# Antibody interface swaps against a plant Sm domain

A site made mostly of β-strands poses a mixed chemical problem: a binder has to cover hydrophobic side chains while accommodating the charges and backbone groups between them. The target here was an Sm domain-containing protein from Mesangiospermae, and the binder was an antibody Fv.

Target sequence: MSSGGAEKASGGVGGGSVKTPADFLKSIRGRPVVVKLNSGVDYRGILACLDGYMNIAMEQTEEYVNGQLKNKYGDAFIRGNNVLYISTSKRTLGDGA

Starting Fv: VH: QVQLQQSGPRLVRPSQTLSLTCAISGDSPEESFSYISWIRQSPSRGLEWLGRTFLFSEPINYYAVSVKSRITVNPDTSRNQFTLQLNSVTPEDTALYYCARTIKESDKFRERTYWGQGTLVTVSS VL: QSALTQPASVSGSPGQSITISCTGTSSNVIRYNYVSWYQQHPDKAPKVLLYDEKPSSSGVSSRFSGSKSGNTASLTISGLQAEDQADYHCSSSLAEMRQVFGGGTKLTVL

Co-folded model of the target and the binder:
């Protein structure tokens, strides 16, 4: 699938054409994300920071197990060695104060 | 144990740049992540968050909207120092300024916060 | 103007329970966000007590508890002690890594 049509990346479809995994990770800082752990647990929230080891800081973090909300956390850290993947979320948070 | 030592001038004239340094000493837990916050306090506005610097492999700054056009935090991670600069100050910037370091242990959703001693900065002619 | 409103002062006698409120001034600032509570003694830096209704650390006394209902968060201090006399601040974590504080509440222990 690449067609070469999204090189400038602005306004692209979900899962747009970024050149490297590192470029994708930079593009999603400050956005709603889902962090899937190797255990199968999902954390949903706003991506605050990440590093090259996939260590993650999130805010407004919620824990989901089997699609059900189990816990709400504020700022949270997730060790990179527990992360299976990170994806963008369609979730719209009650943000903006 | 973590300690934060603040330094900088106590009197700044209007239109000048306020500059404060936060020097951090002591060991962090090996498997921890941290960020630095700048917070100020005045009788008229109470506590006011100014900005936050995340200390991952690369420092990342976030600033309060109210000061975003005037504020810069300059991290020096090799010296474990963080310098706040607030440009074009007015008497309304008179406040007690704090830096604070929050340390988070991986996957525990708990944190410890350490505060500097505070620096009272007066902006006046 | 702060997006969070707190009473300017509250008072209580030793052994009583008191509650300090923190109300959002616009668009559910409290309801969908995580609220923290800070204690500040005179001439000292604030100290975080609660993170979204939970103790921030194991050193926080179980006498401090938090709750939320609608657009109001509350800090309750049970078994009031003289050393609880301090300023108390609420804070809400907002989008884009922002944070806002309430105006603070002075607690007097009679």
């Amino acid at each position: 699938m690449s067609s070469g049509g999204a090189e400038k990346a602005s306004g692209g479809v979900g899962g747009g054409s970024v050149k490297t995994p590192a470029d994708f990770l930079k593009s999603i800082r400050g956005r709603p994300v889902v962090v899937k752990l190797n255990s199968g647990v999902d954390y949903r929230g706003i991506l605050a920071c990440l590093d090259g080891y996939m260590n993650i800081a999130m805010e407004q973090t919620e824990e989901y197990v089997n699609g059900q909300l189990k816990n709400k956390y504020g700022d949270a850290f997730i060790r990179g060695n527990n992360v299976l993947y990170i994806s963008t979320s369609k979730r719209t948070l009650g943000d903006g104060a | 144990q973590v300690q934060l030592q603040q330094s900088g001038p106590r009197l700044v004239r209007p239109s000048q740049t306020l500059s404060l340094t936060c020097a951090i000493s002591g060991d962090s837990p090996e498997e921890s992540f941290s960020y630095i916050s700048w917070i100020r306090q005045s009788p008229s506005r109470g506590l006011e968050w100014l900005g936050r610097t995340f200390l991952f492999s690369e420092p990342i700054n976030y600033y309060a909207v109210s000061v975003k056009s005037r504020i810069t935090v300059n991290p020096d991670t090799s010296r474990n120092q963080f310098t706040l600069q607030l440009n074009s100050v007015t008497p309304e910037d008179t406040a007690l300024y704090y830096c604070a370091r929050t340390i988070k242990e991986s996957d525990k959703f708990r944190e410890r916060t350490y505060w500097g001693q505070g620096t009272l900065v007066t902006v006046s002619s | 103007q702060s997006a969070l409103t707190q009473p300017a002062s509250v008072s209580g006698s030793p052994g009583q329970s008191i509650t300090i409120s923190c109300t959002g001034t616009s668009s559910n600032v409290i309801r969908y966000n995580y609220v923290s509570w800070y204690q500040q003694h005179p001439d000292k830096a604030p100290k975080v007590l609660l993170y979204d209704e939970k103790p921030s650390s194991s050193g926080v006394s179980s006498r401090f508890s938090g709750s939320k209902s609608g657009n109001t968060a509350s800090l309750t201090i049970s078994g009031l002690q003289a050393e609880d006399q301090a300023d108390y601040h609420c804070s809400s974590s907002l989008a884009e890594m922002r944070q806002v504080f309430g105006g603070g509440t002075k607690l007097t222990v009679l």

All structures were predicted, and each verdict on binding came from a computed assessment of the interface, with nothing measured. HC and LC mark the binder's heavy and light chains, and numbering runs sequentially along each chain rather than by an antibody scheme. Each candidate was built on and compared with the baseline, the best design up to that point. Its swaps were kept only where stated.

## HC F33Y+F54V

HC F33 in CDR-H1 rested against target F77, while HC F54 in CDR-H2 covered target A48, C49 and A57. With tyrosine and valine in their places, predicted binding was unchanged.

In a shifted pose, HC Y33 met target A57 and HC V54 kept only target C49. The salt bridge to target R79 disappeared, while HC Y62 reached target G30. The rearrangement may have offset the losses.

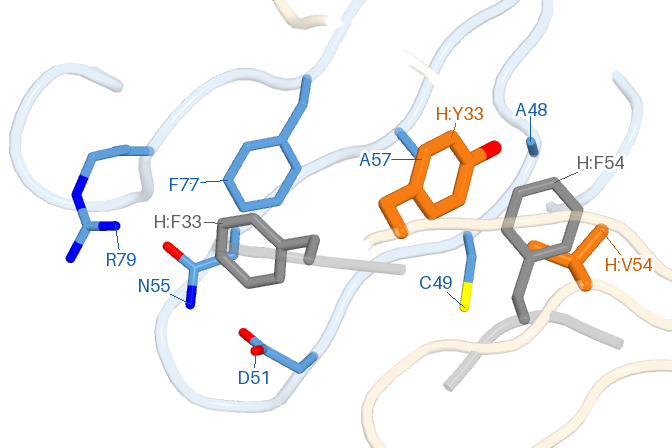
HC F33Y+F54V near target A48, C49, A57 and F77, with old side chains in gray, new ones in orange and target residues in blue. Throughout, dashed lines are the polar contacts of just the one model drawn; the discussion ignores those that don't recur across predictions.

## HC E31I+D107N

HC E31 in CDR-H1 formed a salt bridge with target R79. HC D107 in CDR-H3 touched the same arginine and shared a backbone hydrogen bond with target F77. Removing both charges was predicted to be tolerated.

HC I31 found no lasting partner. As the binder moved, HC N107 met target Y73 and paired its backbone with that of target D75, so one backbone bond may have substituted for another.

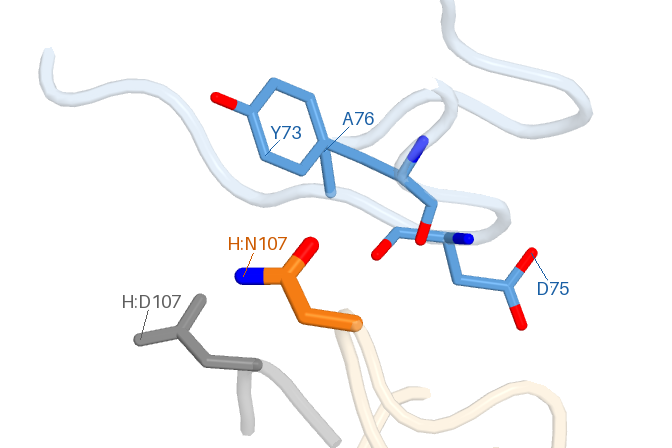
HC D107N with target Y73, D75 and A76, the old binder overlaid on the new pose.

## HC F56L+K104Y

HC F56 in CDR-H2 lay across target C49, L50, D51, A57 and F77. HC K104 in CDR-H3 held target D75 through a salt bridge and a hydrogen bond to its backbone. This candidate was a comparable predicted binder to the baseline.

The smaller HC L56 no longer reached target A57 or F77. HC Y104 hydrogen-bonded to target D75 and touched target A76, suggesting that a neutral polar side chain could stand in for the charged one.

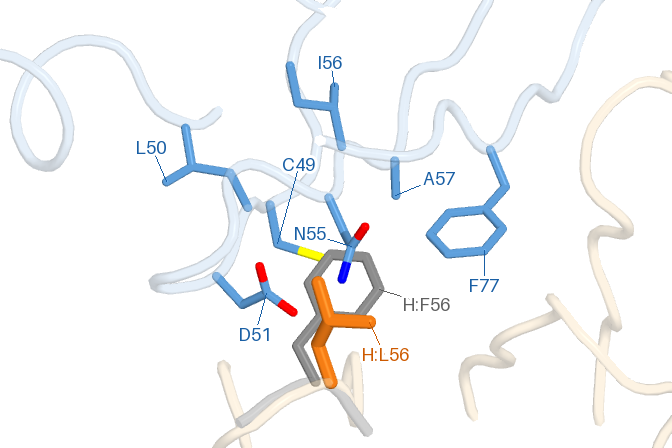
HC F56L beside target C49, L50, D51, A57 and F77.

## HC F109L + LC N33R

HC F109 in CDR-H3 sat among target Y43, Y73 and A76, whereas LC N33 in CDR-L1 only grazed target Q60 and G94. The candidate was predicted to bind more weakly.

Its placement on the target was too uncertain for contacts to be read. Leucine may have fitted the tyrosine-lined patch less well than an aromatic ring, but the added arginine could also have been responsible.

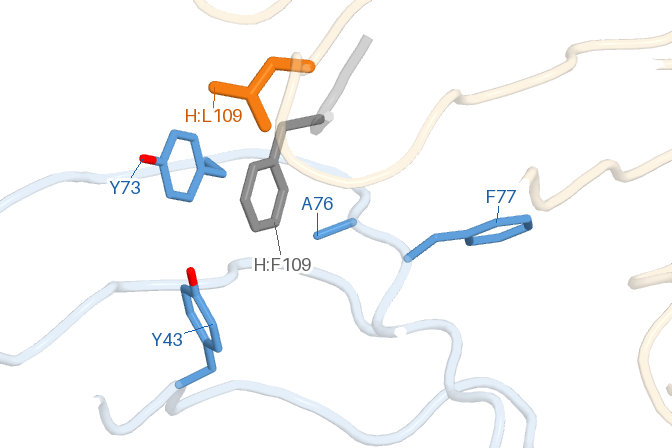
HC F109L laid onto the earlier design's pose, with target Y43, Y73, A76 and F77.

## HC E31Q

This swap put a neutral amide of similar size in place of HC E31, the salt-bridge partner of target R79. Predicted binding stayed about level.

HC Q31 made no stable contact. In the altered pose, HC F54 left target A48 and A57, while HC S57 reached target Y53 and the LC E96 backbone bonded to target E59. Together with HC E31I, this suggested that the salt bridge was dispensable in the starting design, as solvent-exposed ion pairs often are.

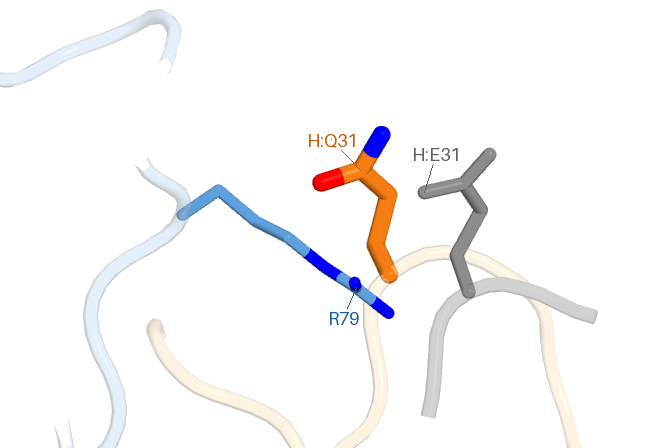
HC E31Q and target R79.

## LC A95R+Q99Y

In CDR-L3, LC A95 only brushed target D95, and LC Q99 had no consistent partner. The candidate was a far better predicted binder and became the baseline.

LC R95 lay along target I46 and formed a salt bridge with target E59. Arginine plausibly suited this spot because its long stem can cover a hydrophobic neighbour while its tip pairs with an acid. The pose also changed: HC F33 reached target I78, HC Y35 traded target D75 for F77, and HC R52 paired with target D75. LC Y99 made no steady contact, but an indirect contribution from it could not be excluded.

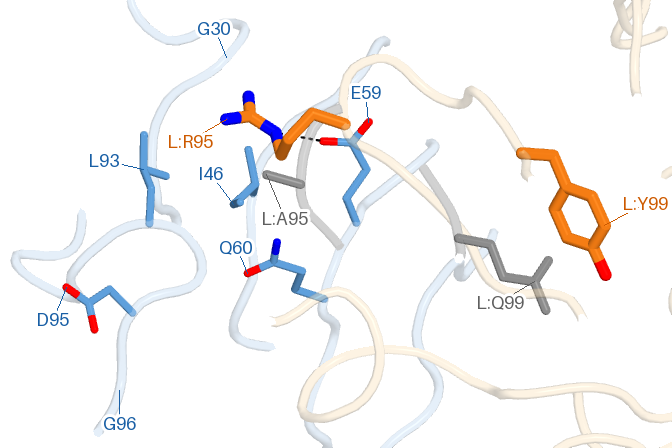
LC A95R+Q99Y with target G30, I46, E59, Q60 and D95.

## HC F33Q+K108L

HC F33 now spanned target N55, F77, I78 and R79, while HC K108 in CDR-H3 had no regular contact. Predicted binding was sharply reduced.

The binder shifted, leaving HC Q33 with target F77 alone, and HC L108 picked up target Y73. Replacing a broad ring with a flexible polar side chain was the likelier cause, although neither swap was tested alone.

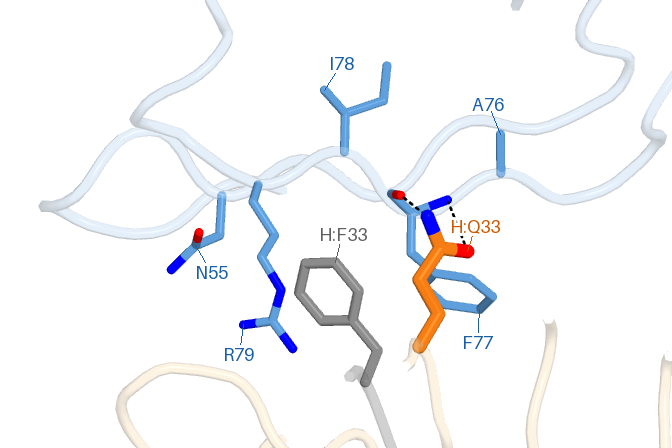
HC F33Q among target N55, F77, I78 and R79.

## LC R31D+S93H

LC R31 in CDR-L1 made glancing contact with target K72, and LC S93 in CDR-L3 hydrogen-bonded to target D75. The pair of swaps was predicted to be damaging.

LC D31 had no stable partner, and LC H93 merely skimmed target E59, Q60 and D75. In the shifted pose, target D75 lost both the serine's hydrogen bond and its salt bridge with HC R52, which probably outweighed the contacts gained elsewhere.

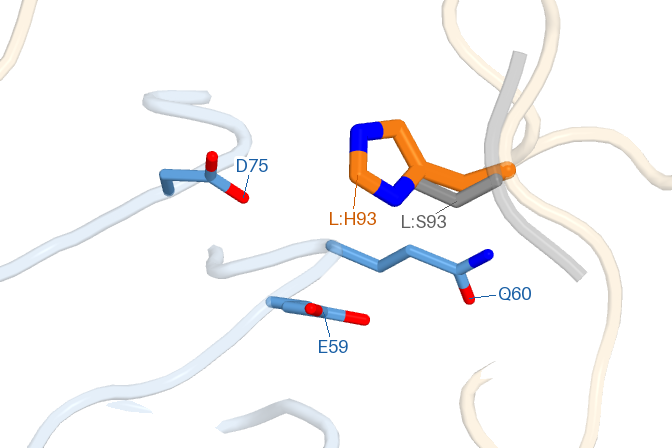
LC S93H with target E59, Q60 and D75, the old binder overlaid on the new pose.

## LC Y32L+S93F

LC Y32 in CDR-L1 leaned on target Q60, G94 and D95, while LC S93 supplied its hydrogen bond to target D75. The result was a poorer predicted binder.

LC L32 lay against target T92, L93 and G94, and LC F93 against target I46 and Q60. The accompanying movement drew HC F33 away from target N55, I78 and R79. Both candidates with a ring at LC 93 had lost ground, hinting that a small polar residue fitted better, though each carried a second swap.

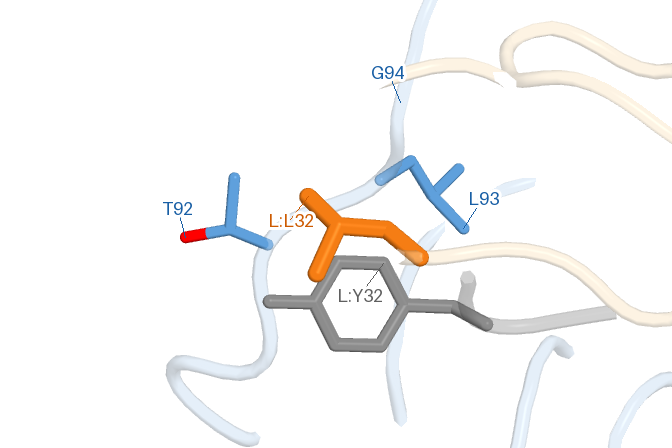
LC Y32L with target T92, L93 and G94, the old binder overlaid on the new pose.

## HC K108F + LC N33L

HC K108 had no settled contact, and LC N33 was only marginally in touch with target Q60 and G74. Making both hydrophobic left predicted binding unchanged.

HC F108 spread over target Y43, Y73, A76, F77 and I78, while LC L33 engaged nothing consistently. The contacts did not explain why so much new packing brought no benefit.

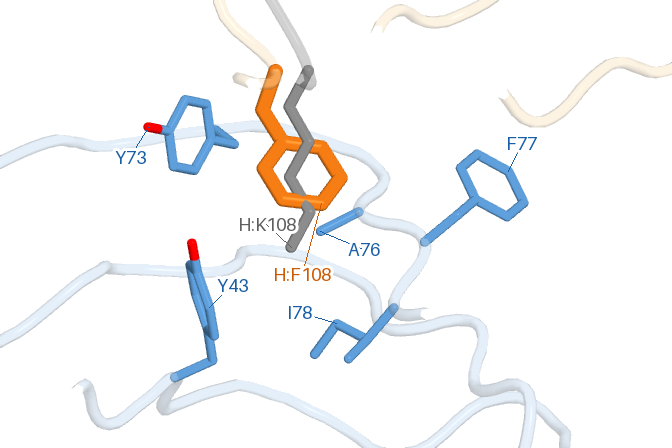
HC K108F near target Y43, Y73, A76, F77 and I78.

## LC P55R+E96S

LC P55 in CDR-L2 lacked a steady partner, and LC E96 in CDR-L3 hydrogen-bonded through its backbone to target E59. Predicted binding was improved, and both swaps entered the baseline.

LC R55 lay against target Y73 and bonded to the backbone of target K72. LC S96 preserved the backbone bond while removing a negative charge near target E59. In the adjusted pose, HC F109 gained target A76 and F77. The arginine's contacts, reduced repulsion or both could have accounted for the gain.

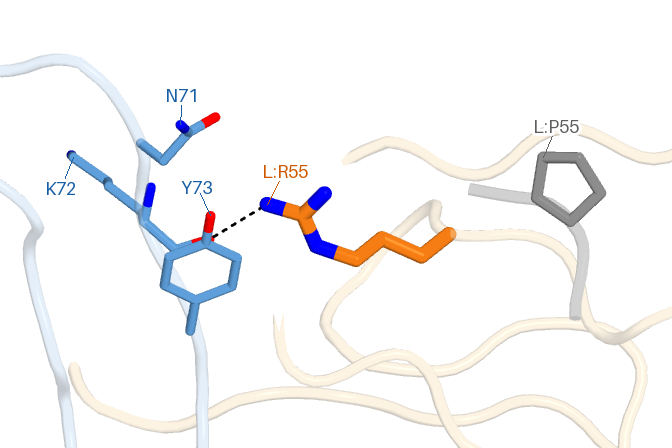
LC P55R with target N71, K72 and Y73, the old binder overlaid on the new pose.

## HC F54L

In this baseline, the HC F54 ring touched target C49, A57 and F77. With leucine there, the Fv was predicted to bind more tightly, and the swap was carried forward.

HC L54 retained only target F77, and LC R55 lost its bond to target K72. However, HC F109 reached target I78 and LC M97 reached target F77. The benefit belonged to this single swap, perhaps because a smaller side chain let other loops settle against the target.

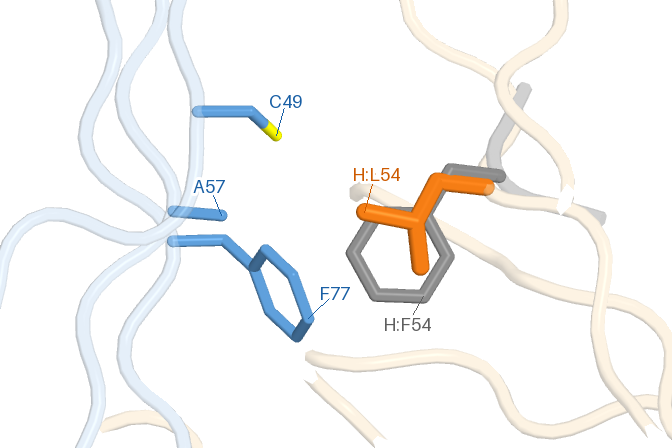
HC F54L beside target C49, A57 and F77.

## HC F56L + LC L94I

HC F56 covered target C49, D51, N55, I56, A57 and F77, while LC L94 in CDR-L3 lightly touched target E59, G96 and A97. The swaps were predicted to be tolerated.

HC L56 kept only target D51, and LC I94 grazed target E59. Leucine had again been accepted at HC 56, suggesting that the ring mattered less than its broad footprint implied.

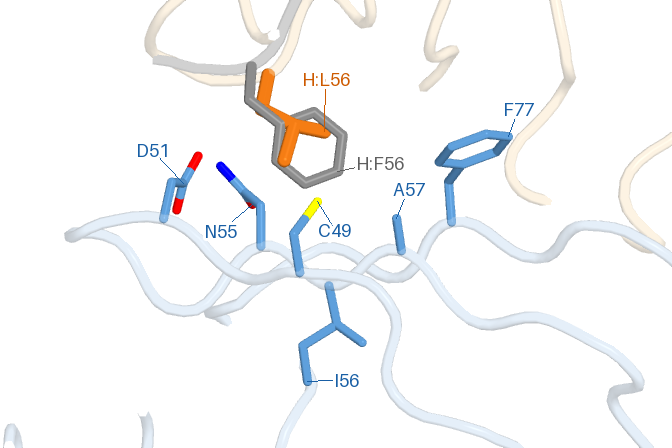
HC F56L with target C49, D51, N55, I56, A57 and F77.

## LC Y32D+Y34L

In CDR-L1, LC Y32 touched target G94 and bonded through its backbone to target Q60. LC Y34 rested on target K72, Y73 and G74. Replacing both rings made no appreciable difference to predicted binding.

LC D32 kept the backbone bond, LC L34 still covered target Y73 and G74, and HC K108 gained a salt bridge with target E63. The useful contacts here apparently did not require tyrosine.

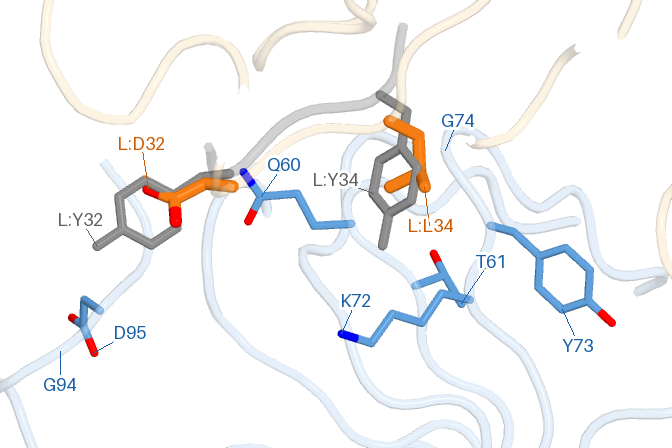
LC Y32D+Y34L near target Q60, K72, Y73, G74 and G94.

## HC R52H+S57P

In CDR-H2, HC R52 formed a salt bridge with target D75. HC S57 hydrogen-bonded to target D51 through both backbone and side chain, and touched target Y53. This candidate was a far poorer predicted binder.

HC H52 made no lasting contact, HC P57 only skimmed target D51 and N55, and HC F109 lost target F77 and I78. Histidine is shorter than arginine and mostly neutral, while proline has neither a hydroxyl nor a backbone NH. Either swap could therefore have removed an important polar anchor.

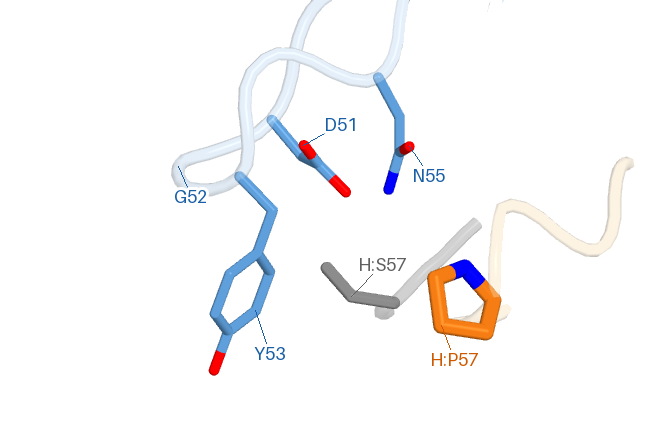
HC S57P beside target D51, G52, Y53 and N55.

## HC F33Y + LC M97L

HC F33 sat against target N55, F77, I78 and R79. LC M97 in CDR-L3 touched target A48, E59 and F77, with a backbone hydrogen bond to that glutamate. Predicted binding was reduced.

HC Y33 gained a bond to the backbone of target R79 but gave up target N55 and I78. LC L97 exchanged target F77 for D75, and HC F109 slipped off target F77 and I78. Thinner coverage of this hydrophobic patch was a plausible cause. HC F33Y had been tolerated in an earlier pairing and pose, so the tyrosine could not be singled out.

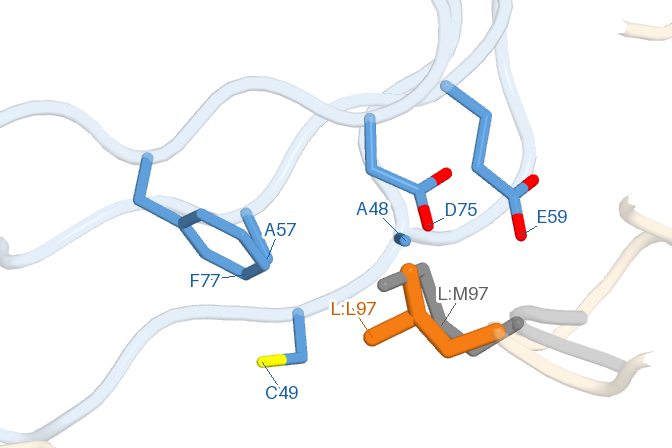
LC M97L with target A48, E59, D75 and F77.

## The design with HC F54L + LC P55R+A95R+E96S+Q99Y

The best design overall combined these swaps. It was a far better predicted binder than the starting Fv, and its interface was modelled with confidence.

Final Fv: VH: QVQLQQSGPRLVRPSQTLSLTCAISGDSPEESFSYISWIRQSPSRGLEWLGRTLLFSEPINYYAVSVKSRITVNPDTSRNQFTLQLNSVTPEDTALYYCARTIKESDKFRERTYWGQGTLVTVSS VL: QSALTQPASVSGSPGQSITISCTGTSSNVIRYNYVSWYQQHPDKAPKVLLYDEKRSSSGVSSRFSGSKSGNTASLTISGLQAEDQADYHCSSSLRSMRYVFGGGTKLTVL

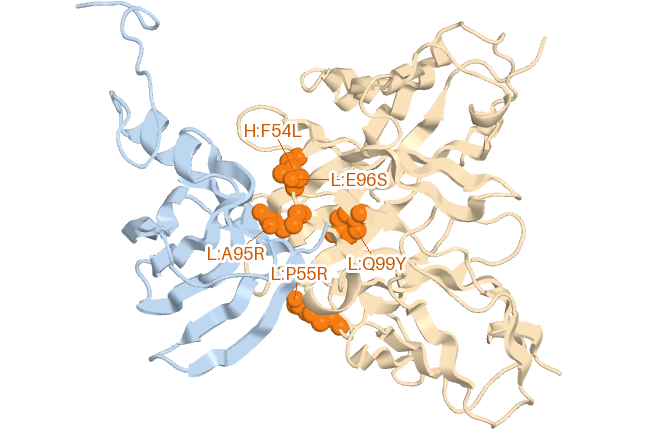
The whole final complex, with the target in pale blue, the binder in pale orange and side chains that differ from the start as orange spheres.

## What the predictions favored

The predictions favored hydrophobic cover around target F77 and I78. Phenylalanines at HC 33 and HC 109 provided it, supported by HC Y35 and LC M97. At HC 54, leucine was preferred to phenylalanine despite touching less of the target.

Around that patch, they favored polar partners for the target's acids: LC R95 for target E59, HC R52 for target D75 and HC S57 for target D51. LC Y99 also hydrogen-bonded to target D75 in the final model. Arginine at LC 55, beside target Y73, was advantageous together with a neutral serine at LC 96. Most of these preferences were inferred from paired swaps.

The changes to avoid, on the same paired evidence, were glutamine at HC 33, leucine at HC 109, rings at LC 93, histidine at HC 52 with proline at HC 57, and tyrosine at HC 33 with leucine at LC 97. HC 31, HC 56, HC 104 and LC 34 were more forgiving in the backgrounds tested. Extra contact alone did not ensure better predicted binding, and the favored designs kept the hydrophobic patch covered and the neighbouring acids paired.